A minibinder against a helical face of a Uma2 family endonuclease

A tryptophan, with its broad indole ring, was the most distinctive residue of this site on a Uma2 family endonuclease from an Anaerolineae bacterium. It lay on a helix that a 66-residue minibinder met with a four-stranded sheet. Every structure and outcome described here was predicted, and none was measured.

Target sequence: MVSQTNPIQAVRTAEEFDAFLAQFHTGDEIYEFIGGEIVEVPSNPYASEVGGTIFFFFKLFVREHAIAGHVTPADGGYWVSGERYAPDVAYISQERLPEPITKGYCPNPPNLAVEVVSDETSSEELNRLRWKITNYLAAETVAWVVFPVSQRVEVYVPGQPVQLLGIDDTLDGGTILPGFQLPVREIFK

Starting binder: SKEETLKKGLEAKKENPDAKMYINEFADGALNVLLIVPLKNPRPGQPDVLIMVYNPDGELKVKTVR

Predicted complex (target, then binder):
């Protein structure tokens, strides 16, 4: 737990988290509800840039191929396996999100979520990510975990072993975004 | 242990034959076992799935979701 306020300390359920966002949250902080706790998403300029680069390539691809799904940056939030996450980048299909969500978090999980690690030495952040990955996979969401300092990506697909990608490898959109490819090197330029 | 977590997950799958089971392996070689169990006769707006996770240490976490 990095930071807490009195209203945050009262939140114990996802429904209470939703009420907190609707009623009390007036800042620009991004919050998640993970493992029964409200957690502020830390920001880091390079991690933010890496997320932005990935967002750019996803958005470019969906626009160029006239794909009807949606790509969200870091402040787009989602319901995932009973929790509330704000992945750094996400893709959600038209089927899962047929109408725009203009308040609160999207009540359906993304098809693909990208989590950019802020502190690769933080056991707390890494343990939280492991729990998030488990819940993404339970929601049939593909999860990419991006490590900016070590310049590598872990790819988690439901029912498959983790794929470990380094700087010379290429990320593949798989069945979610057929034909999408992003060389790992391009993420960190 | 990895062996204990696998054993617990497989036993839970036997008790819940309609569950989806995933064995999730992380980069450091740790694993958990995830079961997604459909609940009987879910009511509209109520939970319809039980999620069971056997953590790498063998401990179980459970929750119901919509």
């Amino acid at each position: 737990m990095v930071s807490q306020t009195n209203p945050i300390q009262a939140v114990r359920t996802a429904e209470e988290f939703d009420a907190f966002l609707a009623q009390f949250h007036t800042g620009d902080e991004i919050y998640e509800f993970i493992g029964g706790e409200i957690v502020e998403v830390p920001s880091n300029p390079y991690a933010s840039e890496v997320g932005g680069t990935i967002f750019f390539f996803f958005k470019l691809f969906v626009r160029e191929h006239a794909i009807a799904g949606h790509v969200t940056p870091a402040d787009g939030g989602y319901w995932v396996s009973g929790e509330r996450y704000a992945p750094d980048v996400a893709y959600i299909s038209q089927e899962r999100l047929p109408e725009p969500i203009t308040k609160g978090y999207c009540p359906n999980p993304p098809n693909l979520a990208v989590e950019v690690v802020s502190d690769e030495t933080s056991s707390e952040e890494l343990n939280r990510l492991r729990w998030k990955i488990t819940n993404y996979l339970a929601a049939e969401t593909v999860a990419w975990v991006v490590f900016p300092v070590s310049q590598r990506v872990e790819v988690y697909v439901p029912g498959q072993p983790v794929q470990l990608l380094g700087i010379d490898d290429t990320l593949d959109g798989g069945t979610i975004l057929p034909g999408f490819q992003l060389p790992v090197r391009e993420i960190f330029k | 242990s990895k062996e204990e977590t696998l054993k617990k997950g497989l036993e839970a799958k036997k008790e819940n034959p309609d569950a989806k089971m995933y064995i999730n392996e992380f980069a450091d070689g740790a694993l958990n076992v995830l079961l997604i169990v459909p609940l009987k006769n879910p009511r509209p707006g109520q939970p319809d799935v039980l999620i069971m996770v056997y953590n790498p240490d063998g401990e179980l976490k459970v929750k119901t979701v919509r």

The target's helix carried Arg130, Trp131, Ile133, Thr134, Asn135, Leu137 and Ala138. The binder's Phe26 rested against Arg130, Ile133 and nearby Tyr156, while its Asp28 formed a salt bridge with Arg130. Each trial was compared with the template, the best design up to that point.

In trial 1, Asn32Tyr and Ile51Gln were expected to weaken the complex greatly. Binder position 32 exchanged a hydrogen bond to the target's Thr134 for packing against Arg130, and position 51 exchanged packing on Ser81 for a hydrogen bond to Asn135. The binder's Val53 also lost contact with Thr134, so the new side chains may have fitted poorly between sheet and helix.

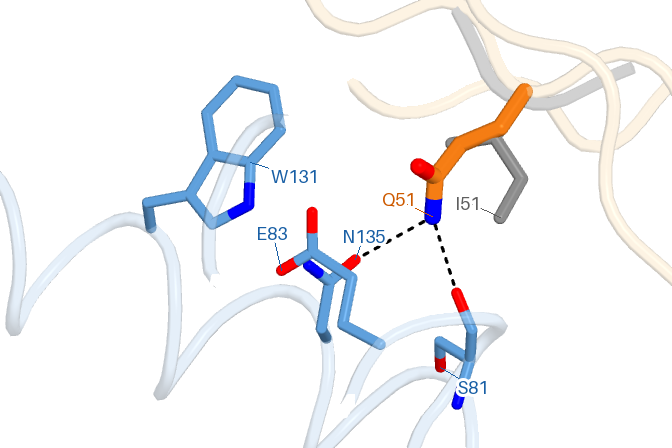
Ile51Gln near the target's Ser81, Trp131 and Asn135, with the old binder laid onto the new pose, the old side chain gray, the new one orange and target residues blue. In every panel, a dashed line is a polar contact in that particular model; the description keeps to bonds found in a majority of the models.

Following Glu25Ala, Val53Ala and Arg66Lys in trial 2, the binder was predicted to bind far less tightly. Positions 25 and 66 had scarcely reached the target, but Val53, on the third strand, had packed against the target's Trp131 and Thr134. Alanine only grazed them, making lost nonpolar contact a plausible cause.

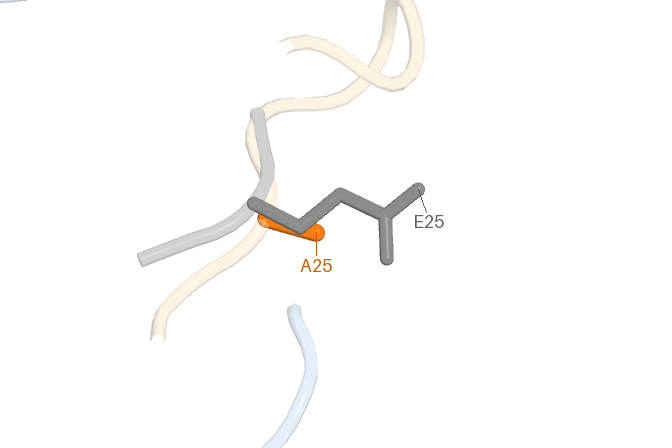
Glu25Ala, with no target residue close enough to be drawn.

In trial 3, the Asn24Ile and Ala27Val variant's predicted engagement with the target remained about steady. Ile24 kept the first strand's contact with the target's Leu137 and added Thr134, while Val27, in a loop, reached Leu164 as well as Glu154. The added contact brought no clear benefit, and the template was retained.

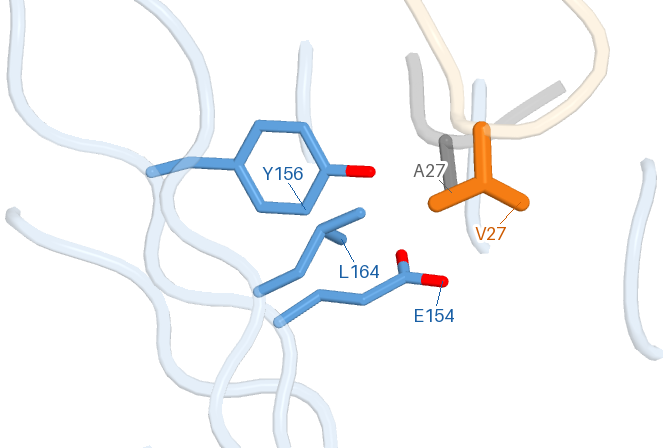
Ala27Val beside the target's Glu154, Tyr156 and Leu164.

Phe26Leu, Lys63Leu and Val65Arg, in trial 4, were expected to weaken the complex severely. No reliable binding arrangement emerged. The mutations removed the aromatic ring at 26, Lys63's hydrogen bonds to the target's Asn135 and Ser81 backbone, and the valine that had touched Ser81. Any of these losses could have mattered.

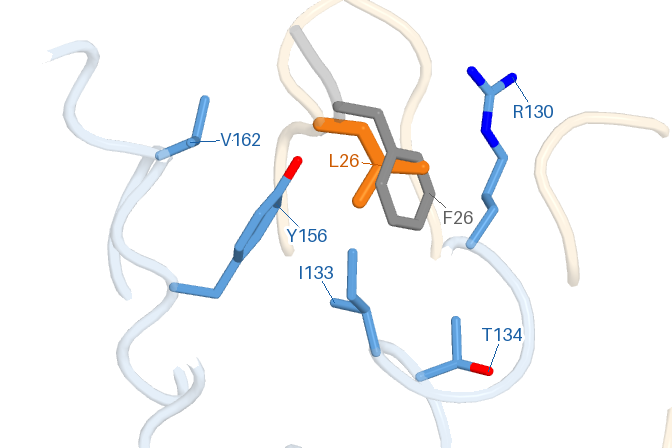
Phe26Leu among the target's Arg130, Ile133 and Tyr156.

Following Asn55Glu in trial 5, the binder was predicted to bind more tightly. This loop residue had made no consistent contact as asparagine, and as glutamate it merely brushed the target's Trp131, too little to explain the gain. The variant became the template.

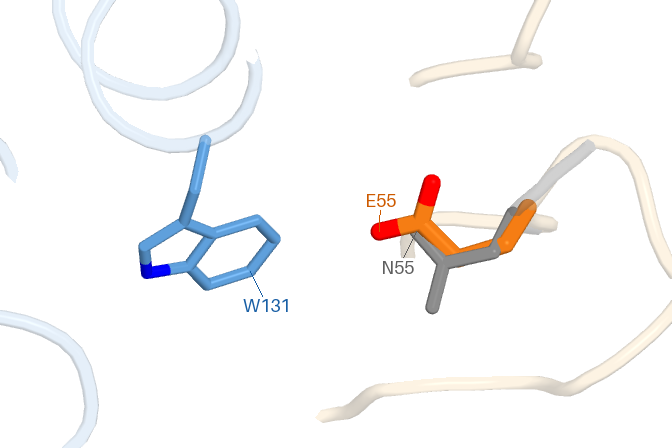
Asn55Glu near the target's Trp131.

In trial 6, the Phe26Tyr, Val53Phe and Lys63Ser variant's predicted engagement faded sharply. The complex could not be modelled with confidence. Tyrosine added a hydroxyl at a largely nonpolar contact, and phenylalanine may have crowded the target's Trp131. Serine was too short and uncharged to replace Lys63, which in this template also formed a salt bridge with the target's Glu83.

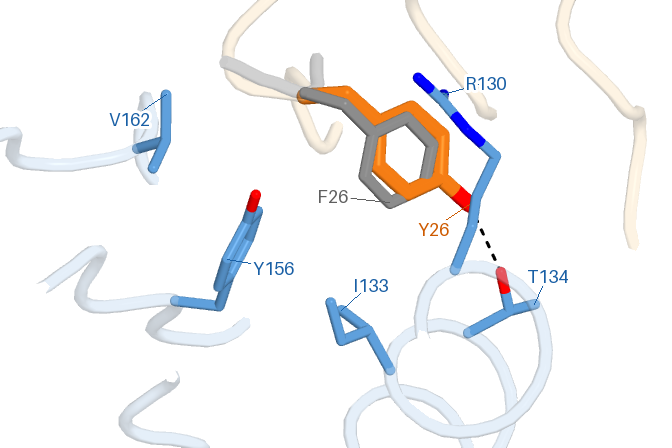
Phe26Tyr among the target's Arg130, Ile133 and Tyr156.

Leu34Gly, in trial 7, was expected to weaken the complex greatly. Leucine on the second strand had covered the target's Leu137 and Ala138, whereas glycine made no lasting contact. The binder's Tyr22 also lost its hydrogen bond to Glu140 and its contact with Gly159. Glycine probably both left a cavity and loosened the strand.

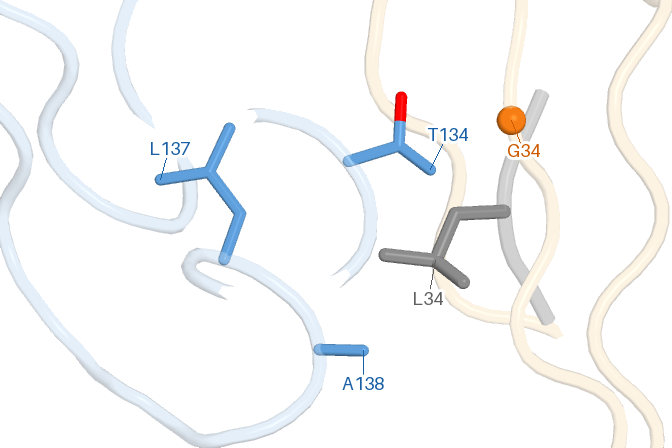
Leu34Gly opposite the target's Thr134, Leu137 and Ala138.

Following Tyr22His and Asn32Met in trial 8, the binder was predicted to bind more tightly. His22 lay against the target's Ala138, giving up tyrosine's hydrogen bond to Glu140 and its packing on Pro158 and Gly159. Met32 replaced the hydrogen bond to Thr134 with packing across Arg130, Trp131 and Thr134. A flexible, nonpolar chain may have followed the helix better than asparagine or tyrosine, although neither mutation was tested alone. Both entered the template.

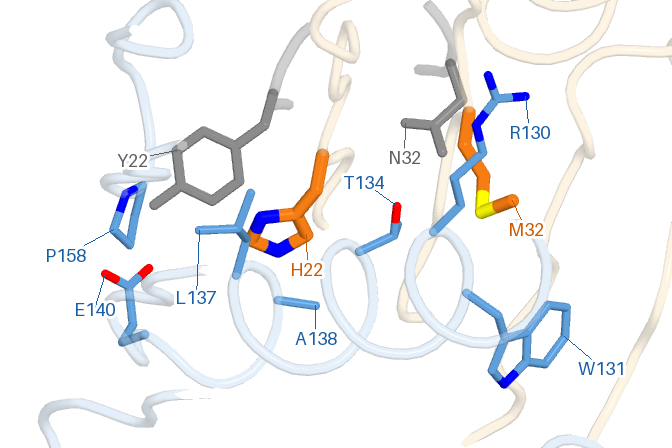
Tyr22His and Asn32Met with the target's Arg130, Trp131, Thr134, Ala138 and Glu140.

In trial 9, the Pro47Ser and Val49Pro variant's predicted engagement fell steeply. Neither loop position held a steady contact before or after, and the one loss was between the binder's Val65 and the target's Gly82. The contacts explained little, but moving a proline could have reshaped the loop leading into the third strand.

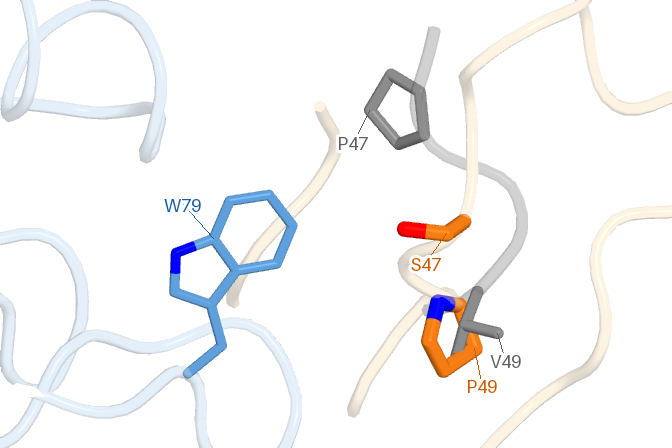
Pro47Ser and Val49Pro with the target's Trp79, the old binder laid onto the new pose.

Leu10Asn, Pro47Ser and Leu50Gln, in trial 10, were expected to weaken the complex greatly. None of these positions engaged the target directly, yet the binder shifted. Its His22 moved from the target's Ala138 to Pro158 and Gly159, and both Asn24 and Phe26 lost Tyr156. Polar replacements in the binder's helix, loop and third strand may have disturbed the fold supporting those contacts.

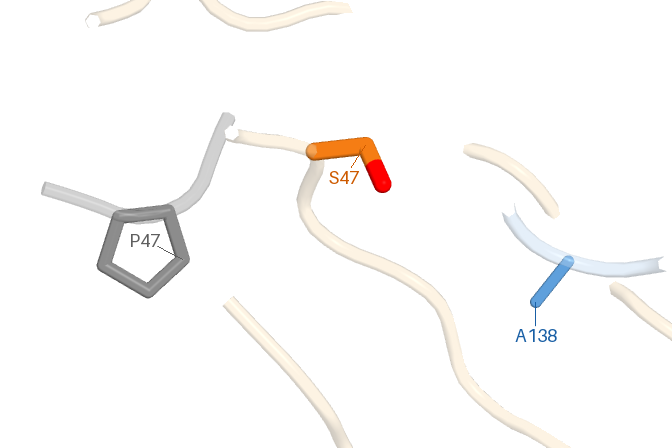
Pro47Ser with the target's Ala138, the old binder laid onto the new pose.

Following Ala12Val and Leu50Gln in trial 11, the binder was predicted to bind less tightly. Neither the helix position nor the strand position kept a regular contact with the target, in either form. The binder's Glu55 lost its contact with Trp131, suggesting an indirect effect.

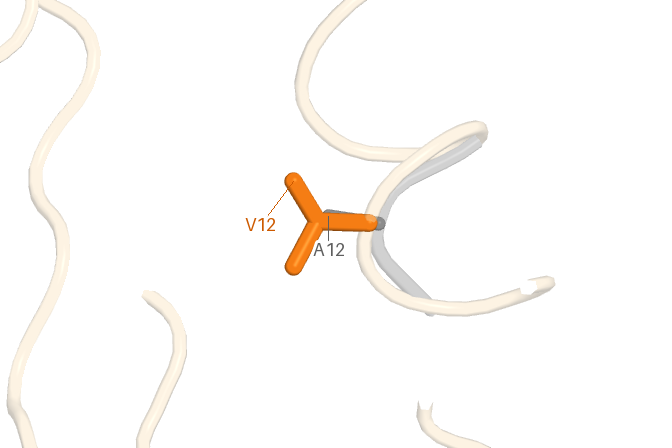
Ala12Val, with no target residue near enough to be drawn.

In trial 12, the Leu10Asn, Ala30Asp and Pro47Ser variant's predicted engagement faded sharply. Ala30 had lightly touched the target's Arg130, so aspartate might have offered a complementary charge, but no dependable arrangement was found. All three variants containing Pro47Ser had fared badly, though it never appeared alone.

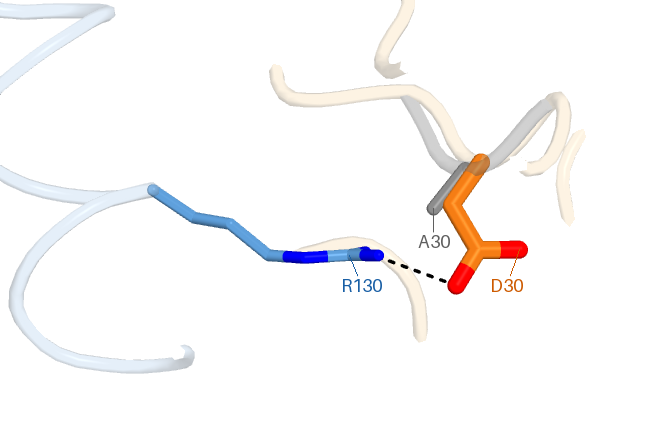
Ala30Asp near the target's Arg130.

Asn24Asp, Ile51Met and Lys61Thr, in trial 13, were expected to weaken the complex greatly. Met51 still met the target's Ser81, and Thr61 still met Trp131. Asn24, however, had packed against Leu137 and Tyr156, while aspartate only skimmed Thr134 and Leu137. Since isoleucine had been tolerated here, a charge beside this nonpolar patch was a reasonable suspect.

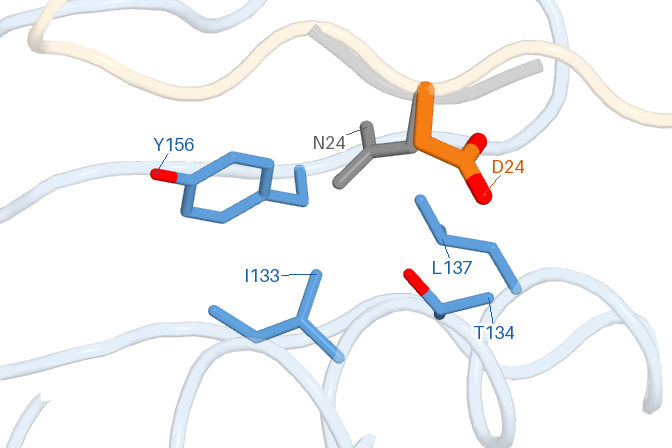
Asn24Asp near the target's Thr134, Leu137 and Tyr156.

Following Ala12Val, Val49Pro and Leu50Gln in trial 14, the binder was predicted to bind more tightly. Val12 and Pro49 made no steady contact, but the binder settled into a new position, with Gln50 hydrogen-bonded to the target's Asn135 and Ser81 backbone. The binder's Met52 now packed on Trp131 and Thr134, and Pro47 on Gly82, while Ile51 left Ser81 and Val53 left Trp131.

Only Val49Pro separated this variant from that of trial 11, yet the same proline had accompanied a large loss in trial 9. Its value therefore seemed to depend on its partners, perhaps because it realigned the third strand so that glutamine's amide could reach the target. All three mutations were carried forward.

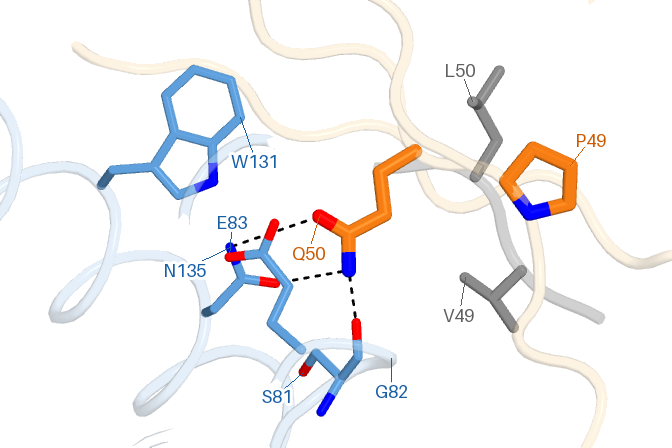
Leu50Gln and Val49Pro near the target's Ser81, Gly82, Trp131 and Asn135, with the old binder laid onto the new pose.

In trial 15, the Leu34Thr and Asp57Tyr variant's predicted engagement fell steeply. Leu34 had packed against the target's Thr134 and Asn135, whereas the shorter, more polar threonine only grazed Thr134 and Ala138. Loop position 57 remained marginal near Asn127, and the binder's His22 and Val65 also lost contacts. As with glycine, too little nonpolar bulk at 34 was a likely cause.

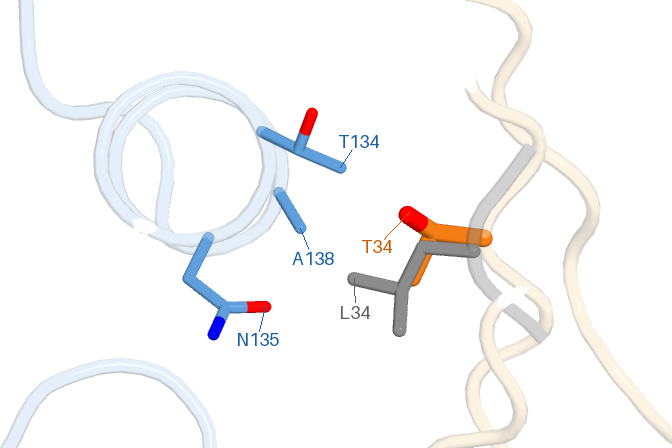
Leu34Thr opposite the target's Thr134, Asn135 and Ala138.

The best design was thus that of trial 14, carrying Ala12Val, Tyr22His, Asn32Met, Val49Pro, Leu50Gln and Asn55Glu. Its interface was modelled with confidence, and its predicted binding was far better than the starting binder's.

Final binder: SKEETLKKGLEVKKENPDAKMHINEFADGALMVLLIVPLKNPRPGQPDPQIMVYEPDGELKVKTVR

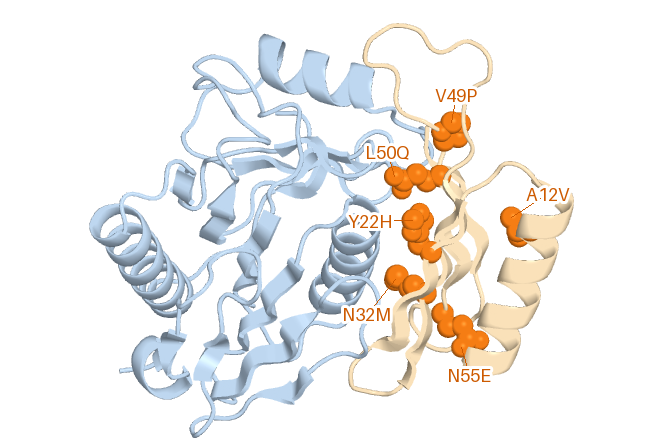
The final complex, with the target pale blue, the binder pale orange and side chains that differ from the start shown as orange spheres.

The predictions favored a binder that covered the target's helix with nonpolar side chains: phenylalanine at 26 against Arg130, Ile133 and Tyr156, methionines at 32 and 52 across Trp131 and Thr134, and leucine at 34, the position with the clearest individual evidence. The binder's Tyr54, Lys63 and Val65 completed the packing around Trp131. Polar groups were favored where they had partners, with the binder's Asp28 at Arg130, Lys63 at Glu37, and Gln50, when accompanied by Pro49, at Ser81 and Asn135. The predictions disfavored shrinking Leu34 and, on the weaker evidence of combined mutations, placing a negative charge at 24 or replacing Phe26, Pro47, Val53 or Lys63.